# Fitting a helical minibinder to an Enterococcus WxL domain

The binder covers a patch of strands and neighboring loops on a WxL domain-containing protein from Enterococcus, where hydrophobic side chains mingle with small and polar ones. All structures and binding effects here are computed, and none has been tested by experiment.

Target sequence: MKKLMKVALLGITLLTVPSVTYAATYLSAFSLSLPGANTSVSTGLGQTKETSGANGQILVTVSKQKFDARQTDEQGNSGDWRRQISKGDTAGLPGNSNQLKGDKMKLTISSNWNATTDSKNGSWKSN

Starting binder: DDEEDEAMDAIIELSETTLLEMLDMLKKEGAENMSGDKLQMILEQAQQFLAMKAAREAKEAAKQQ

Backbone model:
Amino acid sequence: MKKLMKVALLGITLLTVPSVTYAATYLSAFSLSLPGANTSVSTGLGQTKETSGANGQILVTVSKQKFDARQTDEQGNSGDWRRQISKGDTAGLPGNSNQLKGDKMKLTISSNWNATTDSKNGSWKSN
Amino acid sequence: DDEEDEAMDAIIELSETTLLEMLDMLKKEGAENMSGDKLQMILEQAQQFLAMKAAREAKEAAKQQ
Repeated sequence: MKKLMKVALLGITLLTVPSVTYAATYLSAFSLSLPGANTSVSTGLGQTKETSGANGQILVTVSKQKFDARQTDEQGNSGDWRRQISKGDTAGLPGNSNQLKGDKMKLTISSNWNATTDSKNGSWKSN
Repeated sequence: DDEEDEAMDAIIELSETTLLEMLDMLKKEGAENMSGDKLQMILEQAQQFLAMKAAREAKEAAKQQ
């Protein structure tokens, strides 16, 4: 395990060192305040679609309440909502065929109608 | 430039905070009670954090030469 991780980290480091710009990461961490009453908020455009239409994934580390999540490109094309996720969950984020390779992607989350304002933390990827 | 470095430092800091939250979950739940997908995302977060930090340090070292 430890030797394999060291080899993997060395390989990732060598592959991800950019010459001019910071390399895009596979995962984006998020920390958002989500108002209640069926409100939506989004991250910035921190992910890049690598395969058109691909599903993403989310892991929720902080949330007091269940909420919905989807991935959205900069043109407004969204995948279907992944509904009712909470702290500790991993879940797929459906893709949309109009989310093309190279598109910048953001995470959009939405509260239930009866929710109160609450922090949502975790990590997600668009691929 | 300084704005790009500050933005990257903020990204690394949030990545570290999220990793610590994931490791707390791992400690409290136990790896044997977690799904493979969840363990894989925790591993990916750790690998990525270390890679980003190493790249940032290498960039700083290059500026000093």

Two helices of the 65-residue binder lie against this patch. The first spans the target's Ala29, Phe30, Leu59 and Thr61, while the second reaches Gln57 to Leu59, Ser123, Lys125 and the loop around Leu27. Each round is compared with the baseline, the best design so far.

## Round 1: L14Y, Q45I and M52L

Together, L14Y, Q45I and M52L are strongly disfavored by the calculation. In the baseline, Leu14 rests on the target's Ala29 and Phe30, Gln45 hydrogen-bonds to its Ser123, and Met52 lies against its Thr25. Isoleucine cannot make that hydrogen bond, but the variant has no reliable placement, and no single change can be blamed.

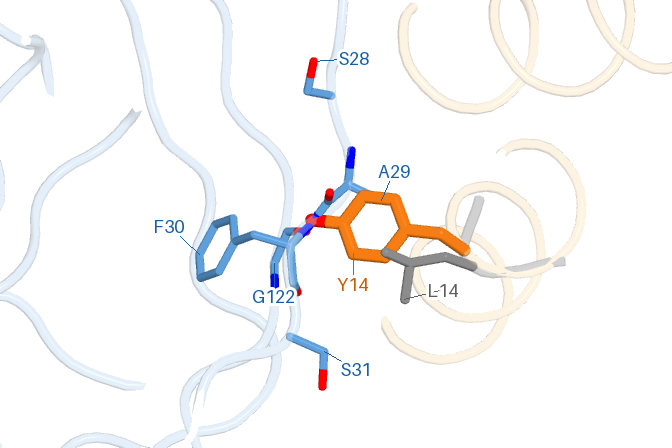
L14Y overlaid on the earlier pose near Ala29, Phe30 and Ser31, with the old side chain gray, the new one orange and target residues blue. Each close-up shows one of several predicted models, with close polar atoms joined by dashes; a bond that most other predictions lack is treated as absent in the text.

## Round 2: E44D

E44D leaves predicted binding about unchanged and is not kept. Glu44, on the second helix, contacts the target's Leu27 and forms a salt bridge with its Lys125. The shorter aspartate loses the bridge and only grazes Leu27, and the binder shifts. The salt bridge therefore seems dispensable.

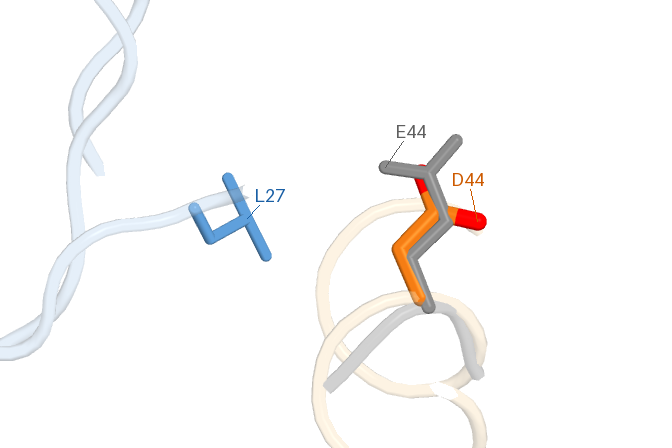
E44D beside the target's Leu27, with the old binder overlaid on the new pose.

## Round 3: L14K

With L14K, predicted binding is essentially unchanged, so leucine stays. Lysine gives up the target's Phe30 and just brushes Ala29. As the binder shifts, its first helix sheds other contacts, while its Met41 gains the target's Ser123, perhaps in compensation.

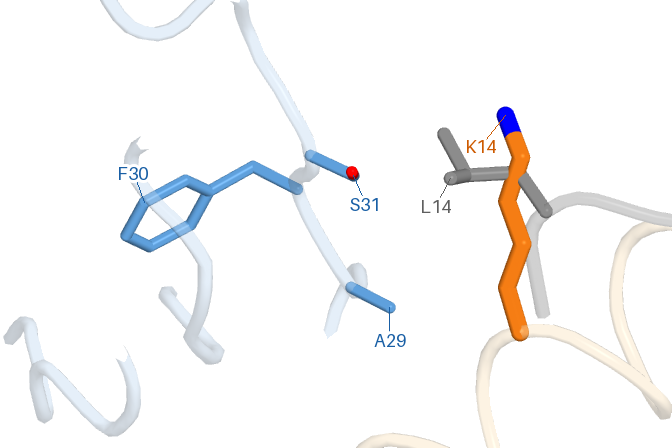
L14K near the target's Ala29, Phe30 and Ser31.

## Round 4: Q45H

Q45H improves predicted binding and becomes the baseline. Histidine, like glutamine, hydrogen-bonds to the target's Ser123 from the second helix. The pose moves, and the binder's Thr18 loses the target's Ala29. These contacts do not explain the gain, though a ring may hold the polar group in place better than a flexible chain.

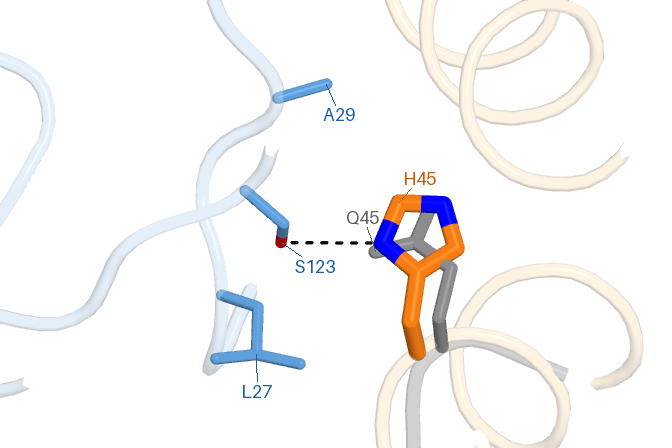
Q45H with the target's Leu27, Ala29 and Ser123.

## Round 5: E4S

The calculation is indifferent to E4S, and the baseline stands. Near the start of the first helix, neither glutamate nor serine makes lasting contact with the target, so removing the charge probably matters little.

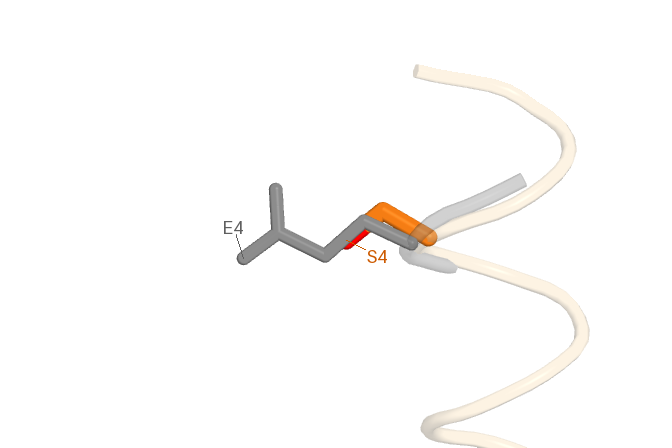
E4S, with the old binder overlaid on the new pose and no target residue close enough to draw.

## Round 6: E4D, E29Y and D37E

Predicted binding falls sharply with E4D, E29Y and D37E. The binder's Glu4 has no regular partner, its Glu29 skims the target's Gly88, and its Asp37 skims Gln57 and Thr90. Larger side chains at those last two positions might crowd the interface edge, but no dependable pose emerges to show it.

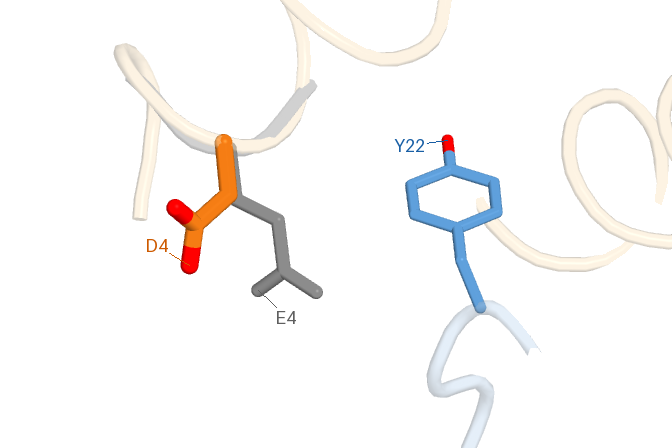
E4D overlaid on the earlier pose, near the target's Tyr22.

## Round 7: M41Y, Q48T and A51V

The calculation strongly disfavors M41Y, Q48T and A51V as a set. Met41 sits on the target's Gln57, Ile58 and Leu59, Gln48 hydrogen-bonds to the backbone of its Tyr26 and Leu27, and Ala51 has no steady partner. Threonine may be too short to reach that backbone, although the variant's pose is too uncertain to separate the causes.

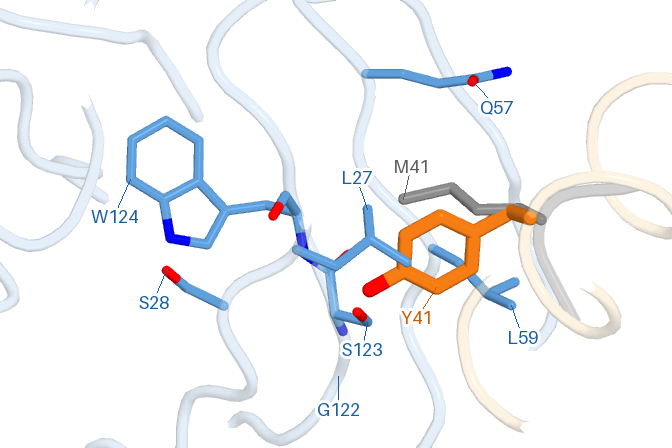
M41Y overlaid on the earlier pose, near the target's Leu27, Gln57, Leu59 and Ser123.

## Round 8: E4D

E4D alone leaves predicted binding much as it was and is not adopted. Aspartate stays clear of the target, as glutamate does, although the binder's Ile42 picks up a contact with the target's Leu59. This points to the other two changes as the likely trouble in round 6.

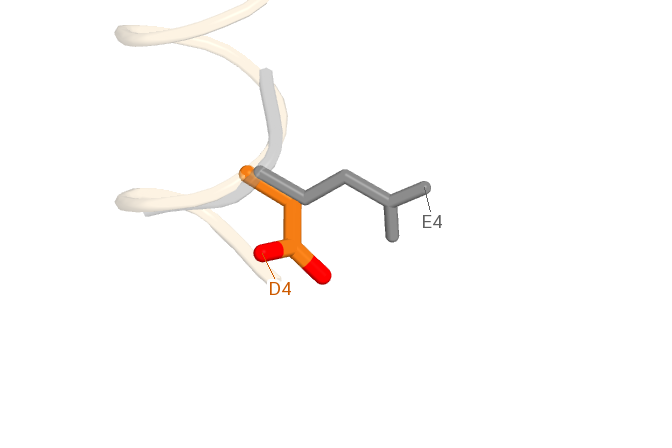
E4D, with the old binder overlaid on the new pose and no target residue within drawing range.

## Round 9: S15K

S15K greatly reduces predicted binding. Ser15, on the first helix, makes only glancing contact with the target's Ala29, yet with lysine there the binder cannot be placed with confidence. A light contact may conceal a space too tight for anything larger.

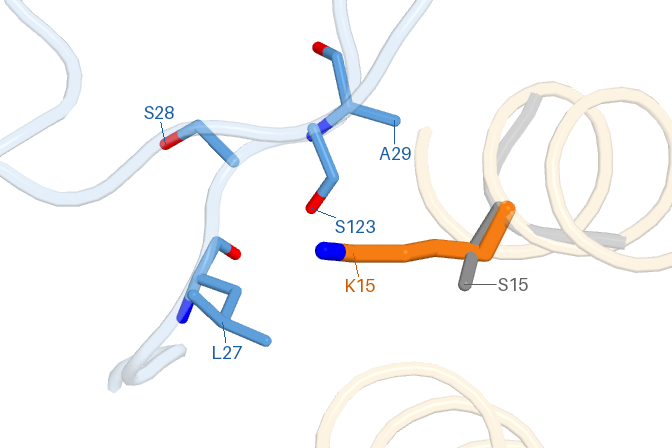
S15K overlaid on the earlier pose, near the target's Leu27, Ser28, Ala29 and Ser123.

## Round 10: L14W

L14W is heavily disfavored by the calculation. Tryptophan leans on the target's Ser31 instead of leucine's partners, Ala29 and Phe30. Lost contacts alone are an unlikely cause, since lysine was tolerated. The broad, rigid ring may fit poorly where a flexible chain can bend away.

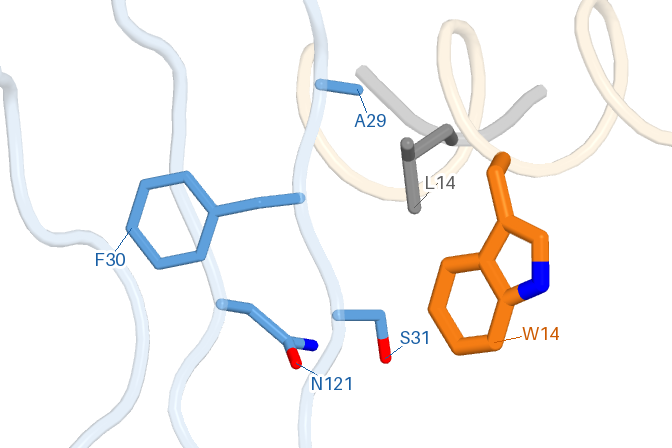
L14W with the target's Ala29, Phe30, Ser31 and Asn121.

## Round 11: L14M, E29L and A55L

Combining L14M, E29L and A55L leaves predicted binding much reduced, with no trustworthy pose. The changes replace the leucine on the target's Ala29 and Phe30, a glutamate at the fringe of its Gly88, and an alanine without a steady partner. The two new leucines might add exposed hydrophobic surface, but individual effects are unresolved.

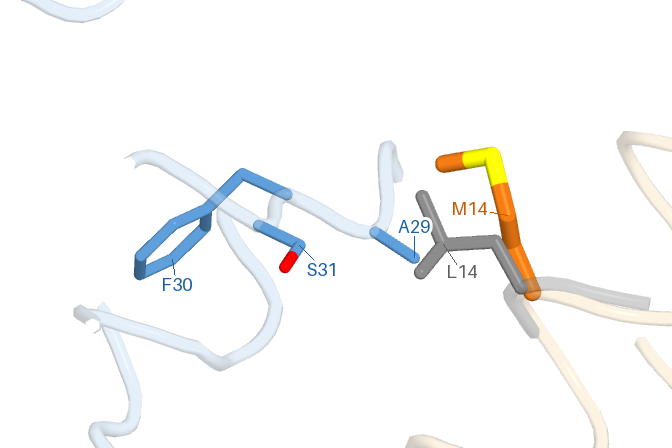
L14M overlaid on the earlier pose, near the target's Ala29, Phe30 and Ser31.

## Round 12: T18V, M25I and M41F

T18V, M25I and M41F are favored by the calculation and join His45 in the baseline. Val18 swaps threonine's hydroxyl for a methyl group, keeping the target's Gly122 and regaining its Ala29. Ile25 keeps the target's Thr61 and trades Leu59 for Lys87. Phe41 retains methionine's partners, Gln57 to Leu59, and adds the target's Leu27 and Ser123.

The pose shifts, and the binder's Lys38 stops packing against the target's Gly88. Broader nonpolar packing plausibly explains the gain, but the credit belongs to the three changes jointly.

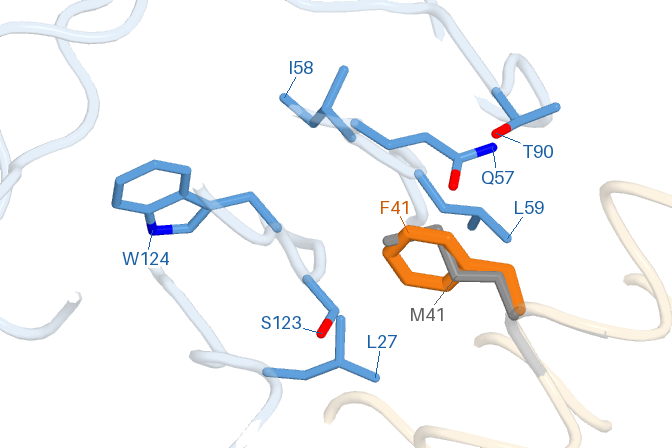
M41F among the target's Leu27, Gln57, Ile58, Leu59 and Ser123, with the old binder overlaid on the new pose.

## Round 13: S15V

Predicted binding is greatly reduced by S15V. Serine's faint contact with the target's Ala29 gives way to an uncertain pose. Since both charged lysine and nonpolar valine fare badly, size or the loss of the hydroxyl is a likelier cause than charge.

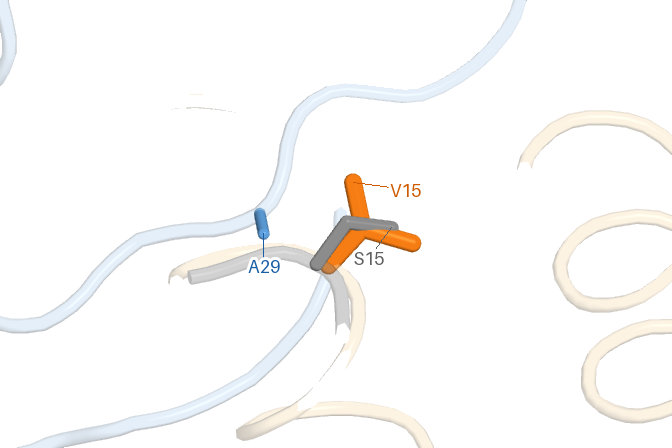
S15V overlaid on the earlier pose, beside the target's Ala29.

## Round 14: A51G

A51G has little effect on predicted binding, and alanine is retained. Ala51, on the second helix, now grazes the target's Val20, a contact that glycine loses. Its methyl group apparently contributes little.

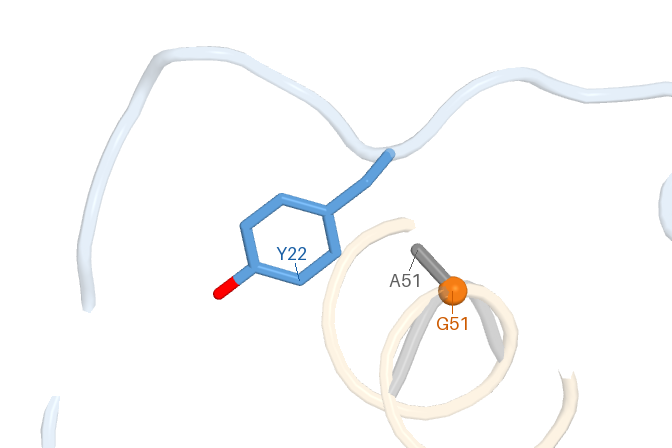
A51G near the target's Tyr22, with the old binder overlaid on the new pose.

## Round 15: L14I, E21M and M52Q

L14I, E21M and M52Q together reduce predicted binding steeply. Leu14 covers the target's Ala29 and Phe30, Glu21 hydrogen-bonds to its Thr61 and Asn121, and Met52 now scarcely reaches its Thr25. Methionine cannot replace those hydrogen bonds, making E21M a suspect, but the change is not isolated and the pose is unreliable.

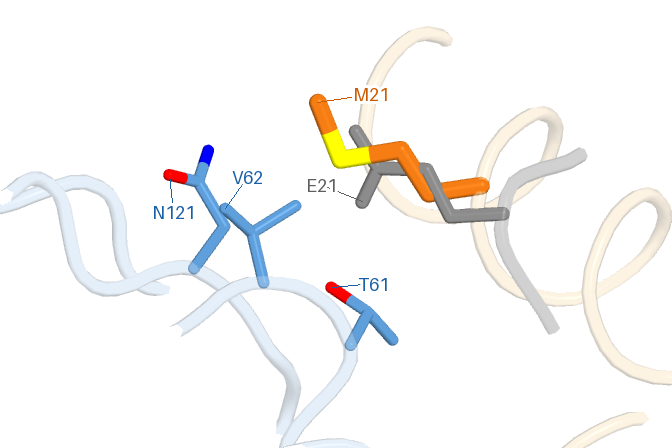
E21M with the target's Thr61, Val62 and Asn121.

## Round 16: M8T

Predicted binding stays about level with M8T, which is not carried forward. Met8, early in the first helix, rests against the target's Tyr22, while the shorter threonine finds no lasting partner. This loop contact appears to be optional.

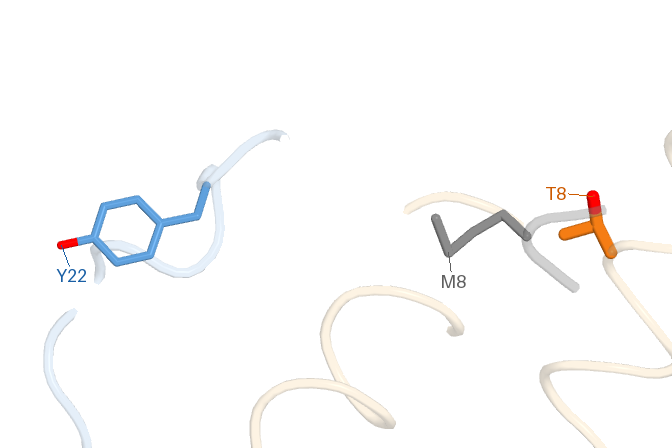
M8T near the target's Tyr22.

## Round 17: L14Y

L14Y on its own is disfavored by the calculation, so the baseline holds. Tyrosine loses the target's Phe30 and hardly meets Ala29. The binder shifts, and its Met22 leaves the target's Thr61. As with tryptophan, an aromatic ring seems awkward here.

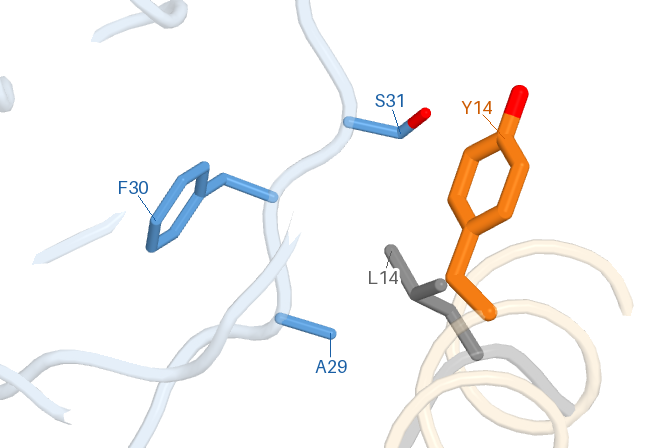
L14Y with the target's Ala29, Phe30 and Ser31.

## What this target wants

The best design carries Q45H, T18V, M25I and M41F. Its predicted binding is far better than the starting binder's, and its interface is modeled with confidence.

Final binder: DDEEDEAMDAIIELSETVLLEMLDILKKEGAENMSGDKLQFILEHAQQFLAMKAAREAKEAAKQQ

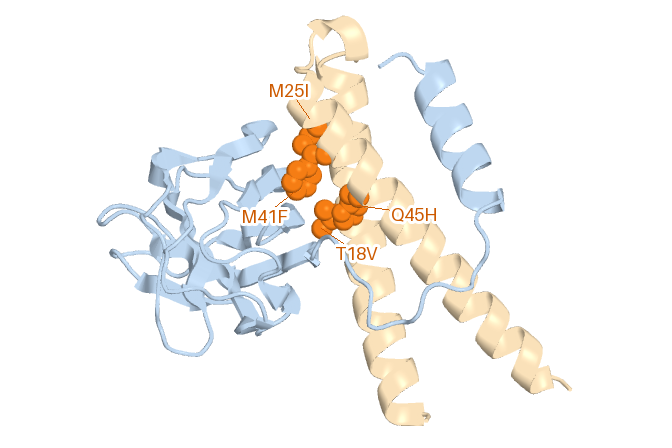
The final complex, with the target pale blue, the binder pale orange and side chains that differ from the start as orange spheres.

The predictions favor nonpolar packing across the target's strands. The binder's Leu14 and Val18 cover the target's Ala29, its Met22 and Ile25 meet Thr61, and its Phe41 spans Leu27, Gln57 to Leu59 and Ser123. Val18, Ile25 and Phe41 are supported only as a group.

Around this packing, the favored design places polar side chains at matching partners: His45 at the target's Ser123, Glu21 at its Thr61 and Asn121, Gln48 at the backbone of Tyr26 and Leu27, and Lys38 at the backbone of Gly88. Of these, only His45 is supported by a single change.

Binder positions 4, 8, 44 and 51 tolerate the smaller side chains tried singly, without a predicted gain. The calculations argue against bulky aromatic rings at binder position 14 and against enlarging Ser15, however slight its contact looks.